# Mutating a nanobody against glutaredoxin-related protein 5

The target is mitochondrial glutaredoxin-related protein 5 from Tylenchina.

Target sequence: MLKSKLFSSSFIASITHKKSNFNFFHCSGRLLLEDVLKERIENFVKSAPVTVFMKGTQTEPMCGFSRNVKLILDLHRIPFKDFNVLEDEKIREGIKEFSDWPTIPQVYVNGKFVGGADIFMQMHKDGEIHKFFDAEGIPSRFSDKFEKTEG

Starting nanobody, numbered sequentially: QVQLQESGGGLVQAGGSLRLSCAASGQTFSIAIMGWFRQAPGKEREFVALIVTIGDVTYYADSVQGRFTISRDNAETTVYLQMNSLKPEDTAVYYCAAEDWSNRSYRPSFDYWGQGTQVTVSS

A model of the two together, with the target as the first chain:
């Protein structure tokens, strides 16, 4: 009962009162860290049409799930920017909260979370990958252009 | 390296069926895609069907969708093209092709090709 009052308006007001002396929000270690971390994730997610948080890199995937996502994207000739979560533990845990998705890898397209390895594998099996990326304005290999080969 | 050997071509009546085989040998562990292309006289080589080794996912050209089925054996060294309801316009040389995982070309530029097998569909 009284625990809910620990997050009352008086606590929030104390934080906002000091804003005139700060260039950035300062409430608690967790809140400040969450805002900075969220901004880093958002900046990465927006840095390319396709971004993937993965274990390892696209040249050296470090788990089978990350490897499968990379292989599917490579197969469809969809370029992507990778983030190796093994090099940043705060991002590794923060991305799960950011997406409300508990696992790595995580694929983002045009700034929006699409899914992890299981979702991407299912889209691949259903033949939906090229349709999805066509709708997002991102060229992929198995569209109409693939059927024209020079022989 | 990888070598591809097609078999199963021949003469068949319109409406009939034929099964092509493509045996892969050599360093087959590096193959990402196996597939079939065809070339009719005076035409460019065209895509027919492919199978992706991850997930055994298949893709077909619109002209063969529902009539042709590509599959792989359990040893994953042979790929088949089951061709049903054949039409005279299916007459062509059929080529087996394979793409290595290291291939980064956007255009279809498969790394390995068979010598081709003739399929002739009589009316």
């Amino acid at each position: 009962m009284l625990k809910s009052k620990l997050f009352s308006s008086s606590f929030i007001a104390s934080i906002t009162h000091k804003k005139s002396n700060f260039n950035f929000f300062h409430c608690s270690g967790r809140l400040l860290l969450e805002d900075v971390l969220k901004e880093r994730i958002e900046n990465f997610v927006k840095s390319a049409p396709v971004t993937v948080f993965m274990k390892g890199t696209q040249t050296e995937p470090m788990c089978g799930f990350s490897r499968n996502v990379k292989l599917i994207l490579d197969l469809h000739r969809i370029p992507f920017k990778d983030f190796n979560v093994l090099e940043d533990e705060k991002i590794r845990e923060g991305i799960k909260e950011f997406s409300d998705w508990p696992t790595i890898p995580q694929v983002y397209v045009n700034g929006k979370f699409v899914g992890g390895a299981d979702i991407f594998m299912q889209m691949h099996k259903d033949g939906e990958i090229h349709k999805f990326f066509d709708a997002e304005g991102i060229p992929s290999r198995f569209s109409d252009k693939f059927e024209k080969t020079e022989g | 390296q990888v070598q591809l050997q097609e078999s199963g071509g021949g003469l068949v009546q319109a409406g009939g069926s034929l099964r092509l085989s493509c045996a892969a040998s050599g360093q087959t562990f590096s193959i990402a895609i196996m597939g079939w292309f065809r070339q009719a006289p005076g035409k460019e080589r065209e895509f027919v069907a492919l199978i992706v080794t991850i997930g055994d996912v298949t893709y077909y050209a619109d002209s063969v969708q529902g009539r042709f089925t590509i599959s792989r054996d359990n040893a994953e060294t042979t790929v088949y093209l089951q061709m049903n309801s054949l039409k005279p316009e299916d007459t062509a040389v059929y080529y087996c092709a394979a793409e290595d995982w290291s291939n980064r070309s956007y255009r279809p530029s498969f790394d390995y090709w068979g010598q081709g097998t003739q399929v002739t569909v009589s009316s």

Every structure and effect here comes from computational prediction, judged at the binding interface rather than measured.

## Arg107→Lys and Pro108→Leu

What do two neighboring mutations in the nanobody's CDR3 loop do? Together they are predicted to be helpful, and this mutant becomes the best design so far. Arg107 only grazed the target's Arg141, whereas Lys107 forms a backbone hydrogen bond to it, and the nanobody's Tyr106 gains a bond there too. Leu108 rests against the target's Phe146, as proline did. Either mutation could be responsible.

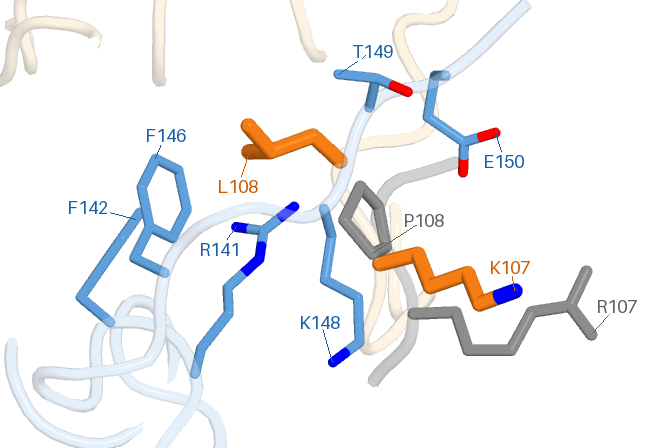
Arg107→Lys and Pro108→Leu near Arg141, Phe142 and Phe146, with old side chains gray, new ones orange and target residues blue. Each close-up shows one of several predicted models, with close polar atoms joined by dashes; the text counts only contacts that most of the models share.

## Arg104→Tyr

Can an aromatic ring replace this CDR3 charge? The swap is predicted to be harmful. Arginine packed against the target's Asp74 and formed a salt bridge with it, while tyrosine merely brushes the target's Arg77. Losing that pairing probably outweighs any relief from separating two arginines.

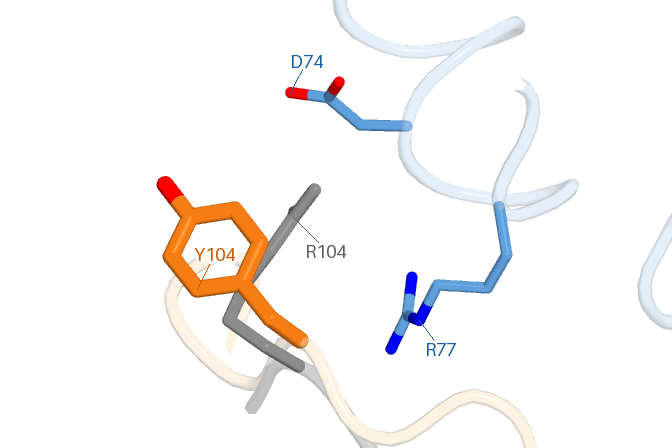
Arg104→Tyr beside the target's Asp74 and Arg77.

## Ser105→Arg and Leu108→His

How about larger polar residues in CDR3? The prediction is that this pair is harmful. Arg105 keeps serine's backbone hydrogen bond to the target's Arg77, but His108 gives up leucine's contact with the target's Phe146. That lost hydrophobic packing is a plausible cause, though the mutations are not separated.

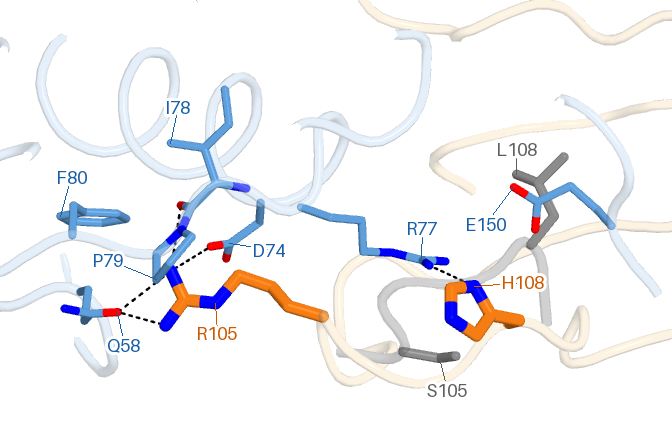
Ser105→Arg and Leu108→His in overlaid models, with the target's Asp74, Arg77 and Glu150.

## Ser105→Thr

Does an extra methyl group matter here? It is predicted to be harmless but brings no gain, so serine stays. Both residues bond to the target's Arg77 through the backbone, which may explain the tolerance.

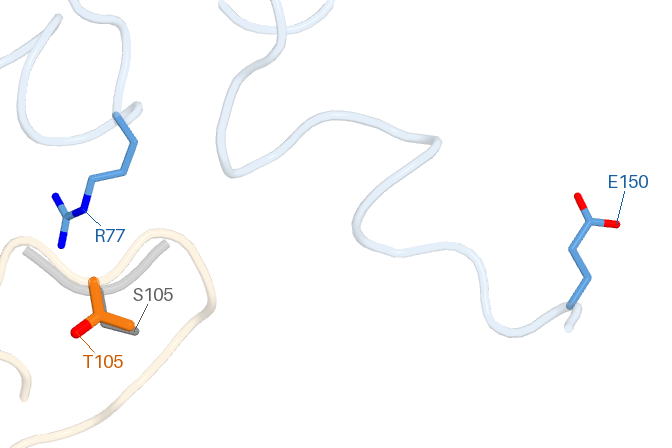
Ser105→Thr near the target's Arg77 and Glu150.

## Val52→Ala

What if a CDR2 side chain shrinks? This mutation is predicted to be helpful and is carried forward. Alanine still touches the target's Leu75, and the nanobody's Ile54 now also reaches the target's Ile72. Less bulk may let the loop settle against this hydrophobic helix.

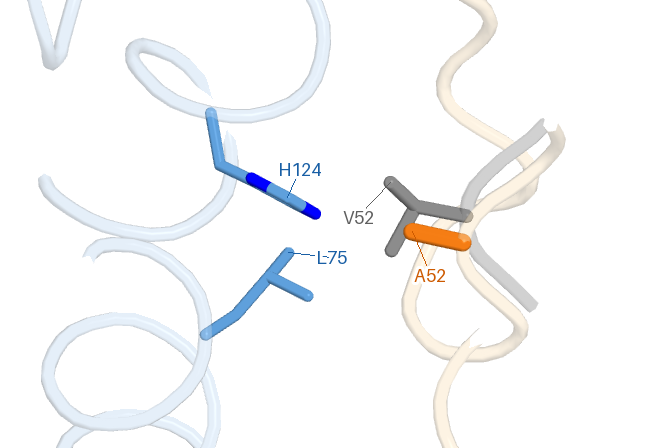
Val52→Ala beside the target's Leu75 and His124.

## Asn103→Ser and Leu108→Gly

Can CDR3 manage with two smaller residues? The combination is predicted to be very harmful. Ser103 loses asparagine's backbone bond to the target's Arg77, and Gly108 loses the contact leucine now makes with the target's Phe142. The nanobody shifts, and its Tyr106 lets go of the target's Ser140. Lost packing and a floppier loop could both contribute.

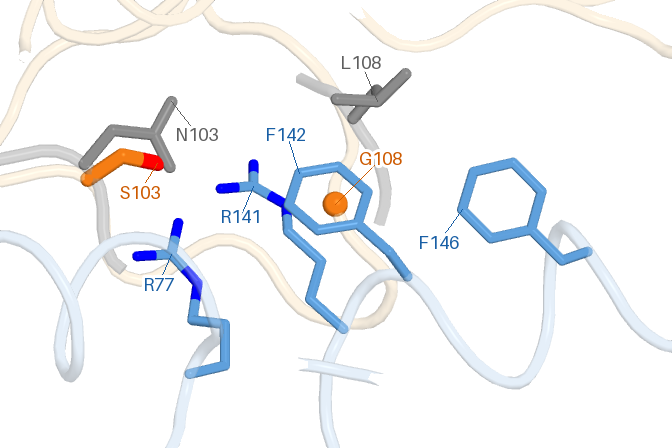
Asn103→Ser and Leu108→Gly with the target's Arg77, Arg141, Phe142 and Phe146.

## Trp101→Tyr

Will a different aromatic do in CDR3? Tyrosine is predicted to be harmful. Tryptophan lay against the target's Leu71, but its replacement finds no stable contact and the nanobody moves. The broader, more hydrophobic ring seems better suited to this helix.

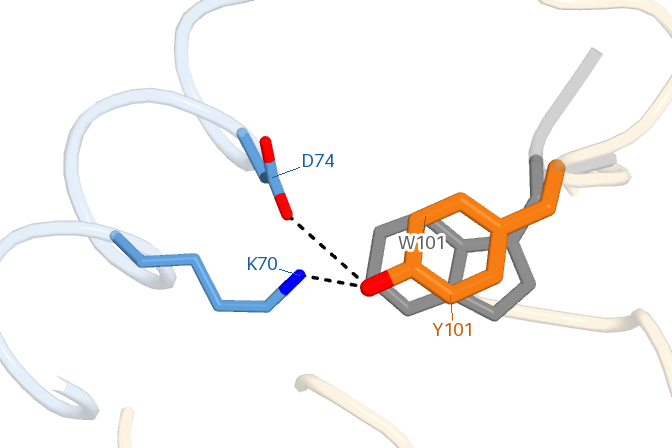
Trp101→Tyr in overlaid models, near the target's Lys70 and Asp74.

## Leu108→Gln

What about a polar residue of roughly leucine's size? This one is predicted to be very harmful. Glutamine trades the target's Phe142 for Arg77 and Phe146. The nanobody repositions, breaking hydrogen bonds from its Asn103 and Tyr106. As a lone mutation, it suggests that this spot favors a nonpolar side chain.

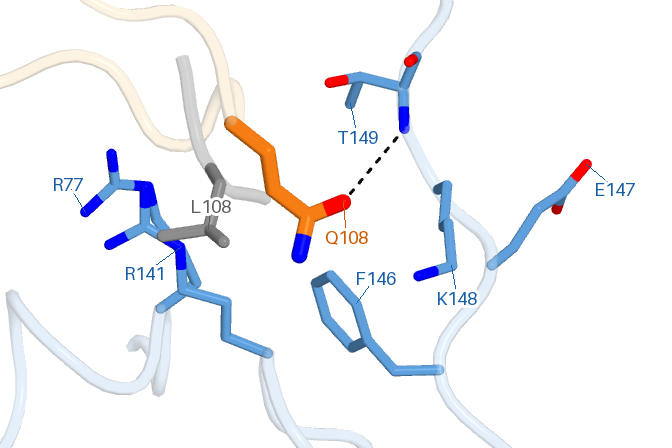
Leu108→Gln in overlaid models, with the target's Arg77, Arg141 and Phe146.

## Val57→Pro

How does CDR2 take a proline? It is predicted to be helpful, giving a new best design so far. Valine touched the target's His124 and Lys125, while proline keeps only His124 in this model. Elsewhere, the nanobody's Trp101 gains the target's Leu75 and its Ile54 loses Ile72. These contacts hardly explain the benefit, but proline may stiffen the loop in a useful shape.

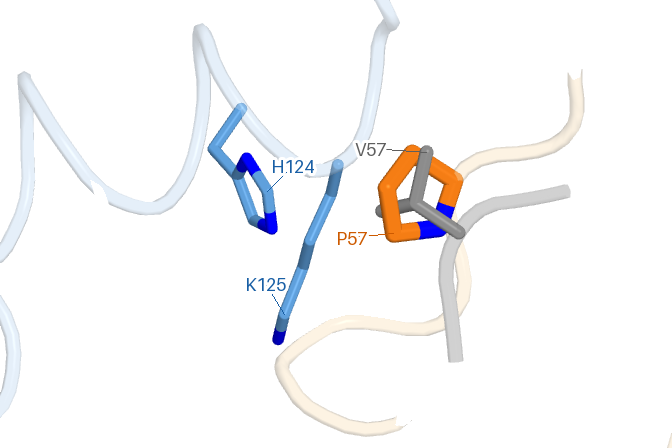
Val57→Pro beside the target's His124 and Lys125.

## Asp100→Ser

Does this CDR3 charge matter? Removing it is predicted to be harmless, with no advantage, so aspartate remains. Neither residue makes lasting contact with the target.

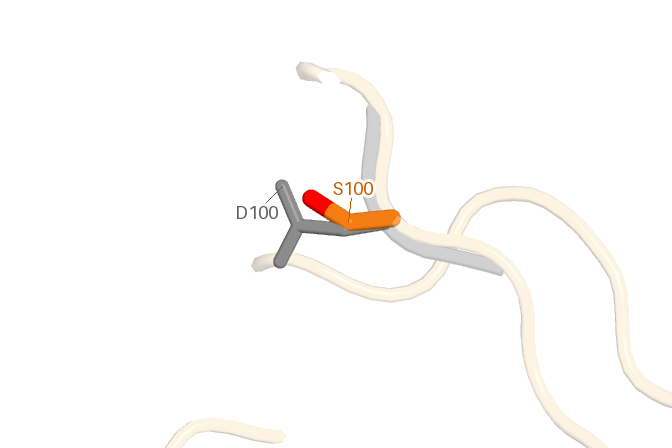
Asp100→Ser, with no target residue close enough to draw.

## Tyr59→Lys and Leu108→Tyr

What happens with a lysine in CDR2 and a tyrosine in CDR3? The mutant is predicted to be very harmful. Both Tyr59 and Leu108 leaned on the target's Phe142, so the mutations may disrupt one hydrophobic patch from two sides. No reliable binding arrangement emerges, leaving the new contacts unknown.

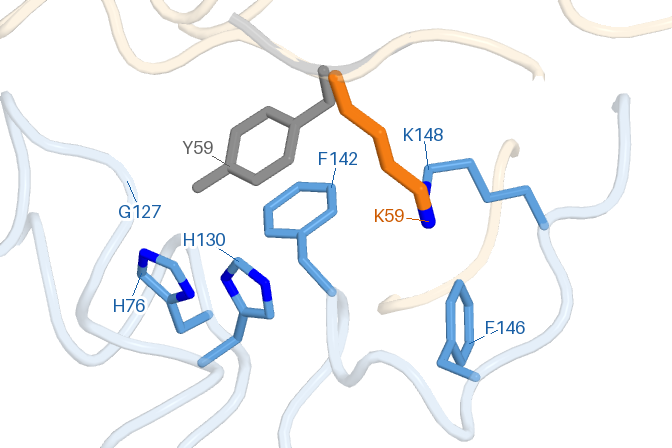
Tyr59→Lys placed on the earlier design's pose, near the target's His130, Phe142 and Phe146.

## Tyr106→Val and Leu108→Gly

Can two bulky CDR3 residues be trimmed? Doing so is predicted to be very harmful. Tyr106 covered the target's Arg77, Ser140 and Arg141, whereas valine scarcely reaches Arg77. Gly108 gains a backbone bond to the target's Arg141 but abandons Phe142 and Lys148. The nanobody shifts, loosening Ile54 and Trp101 as well, probably because too much packing surface is gone.

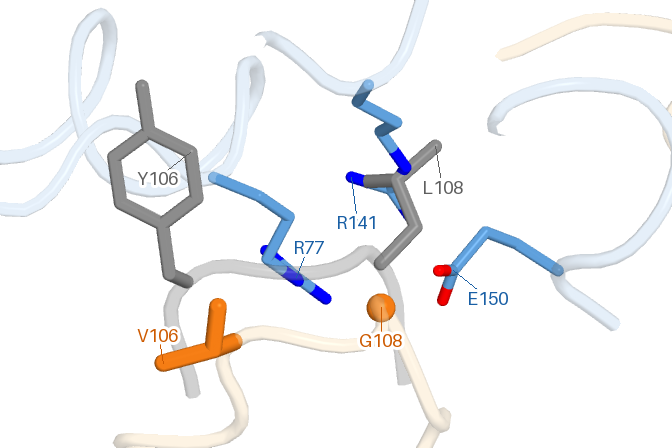
Tyr106→Val and Leu108→Gly in overlaid models, with the target's Arg77 and Arg141.

## Tyr106→Trp and Lys107→Glu

What do a larger ring and a reversed charge do in CDR3? They are predicted to be helpful, and both are kept. Trp106 loses tyrosine's hydrogen bonds but retains its packing and extends to the target's Pro139. Glu107 exchanges a backbone bond to the target's Arg141 for a salt bridge with Lys145. Wider coverage and complementary charge are both plausible reasons, and neither is tested alone.

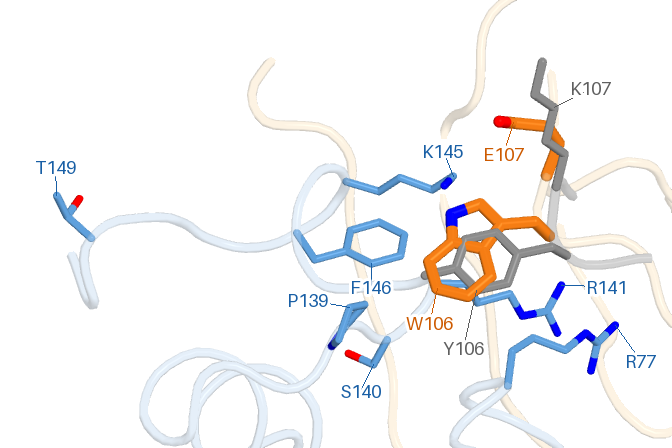
Tyr106→Trp and Lys107→Glu with the target's Arg77, Pro139, Ser140, Arg141 and Lys145.

## Leu50→Val and Trp101→Tyr

What if CDR2 and CDR3 each lose a little bulk? Very harmful is the predicted verdict. Val50 all but loses leucine's contact with the target's Phe142, and Tyr101 holds the target's Leu71 but not Leu75. The nanobody's Glu107 also loses its salt bridge, and new backbone bonds to the target's Arg141 apparently cannot compensate. Trp101→Tyr was unfavorable alone, so valine's share is uncertain.

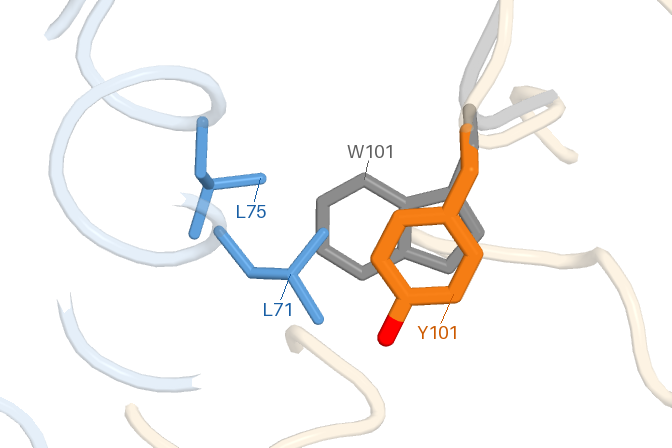
Trp101→Tyr beside the target's Leu71 and Leu75.

## Ile54→His

Can histidine stand in for this CDR2 isoleucine? The exchange is predicted to be very harmful. Isoleucine nestled among the target's Asn68, Leu71, Met121 and His124. Histidine preserves the backbone bond to His124 but none of the packing, suggesting that a flat, polar ring fits this pocket poorly.

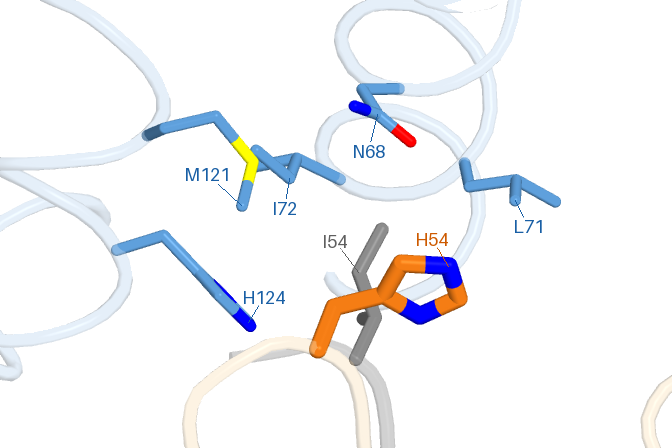
Ile54→His among the target's Asn68, Leu71, Ile72, Met121 and His124.

## Ala32→Val and Tyr59→Leu

How do aliphatic replacements fare in CDR1 and CDR2? This pair is predicted to be very harmful. Ala32 only skimmed the target's Leu75, while Tyr59 spanned its Gly127, His130, Phe142 and Phe146. The mutant has no trustworthy docked structure, so blaming the lost ring, or crowding by valine, is conjecture.

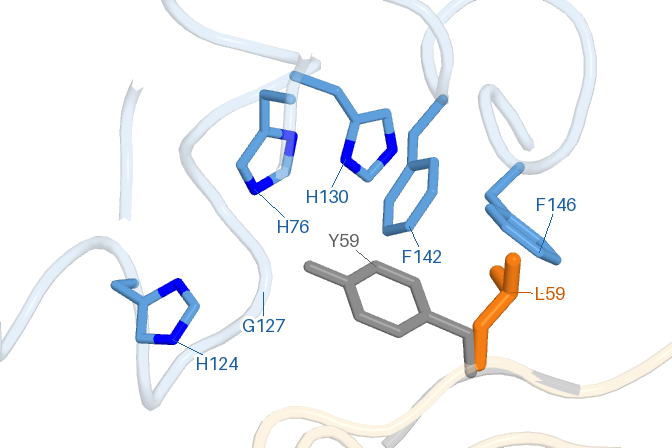
Tyr59→Leu placed on the earlier design's pose, near the target's Gly127, His130, Phe142 and Phe146.

## What this target wants from a binder

The best design overall carries Val52→Ala, Val57→Pro, Tyr106→Trp, Arg107→Glu (by way of lysine) and Pro108→Leu. It is predicted to be far better than the start, with a confidently modelled interface.

Final sequence: QVQLQESGGGLVQAGGSLRLSCAASGQTFSIAIMGWFRQAPGKEREFVALIATIGDPTYYADSVQGRFTISRDNAETTVYLQMNSLKPEDTAVYYCAAEDWSNRSWELSFDYWGQGTQVTVSS

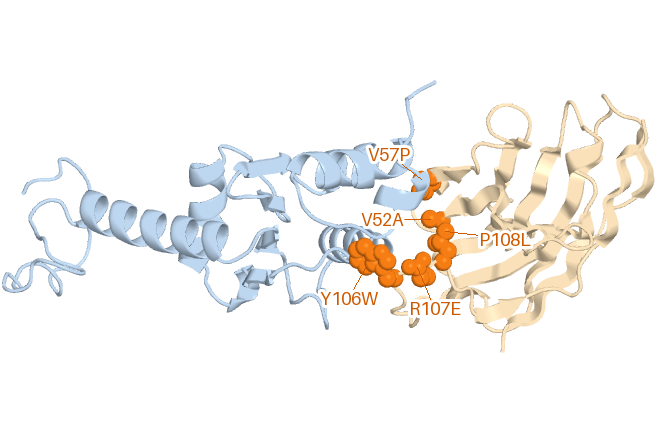
The final complex, with the target pale blue, the nanobody pale orange and side chains that differ from the start as orange spheres.

The predictions favor hydrophobic coverage of two target patches. Around Leu71, Leu75, Met121 and His124, the nanobody does best with aliphatic Ile54 and the broad ring of Trp101, supported by Ile33, a small Ala52 and a rigid Pro57. Around the target's Phe142 and Phe146, it relies on Phe47, Leu50, Tyr59 and Leu108.

At the target's basic residues, the favored design pairs Glu99 with Arg77 and Arg141, and Glu107 with Lys145. Its Trp106 spreads from Arg77 to Pro139, Ser140 and Arg141, while Asn103 and Ser105 bond to Arg77 through the backbone. Nanobody positions 100 and 105 tolerate modest changes.

The predictions argue against histidine at nanobody position 54, glutamine at 108, and tyrosine at 101 or 104, although Arg104's salt bridge is absent from the final model. Shrinking residues 50, 103, 106 or 108, or replacing Tyr59, also looks risky, but that evidence comes only from paired mutations.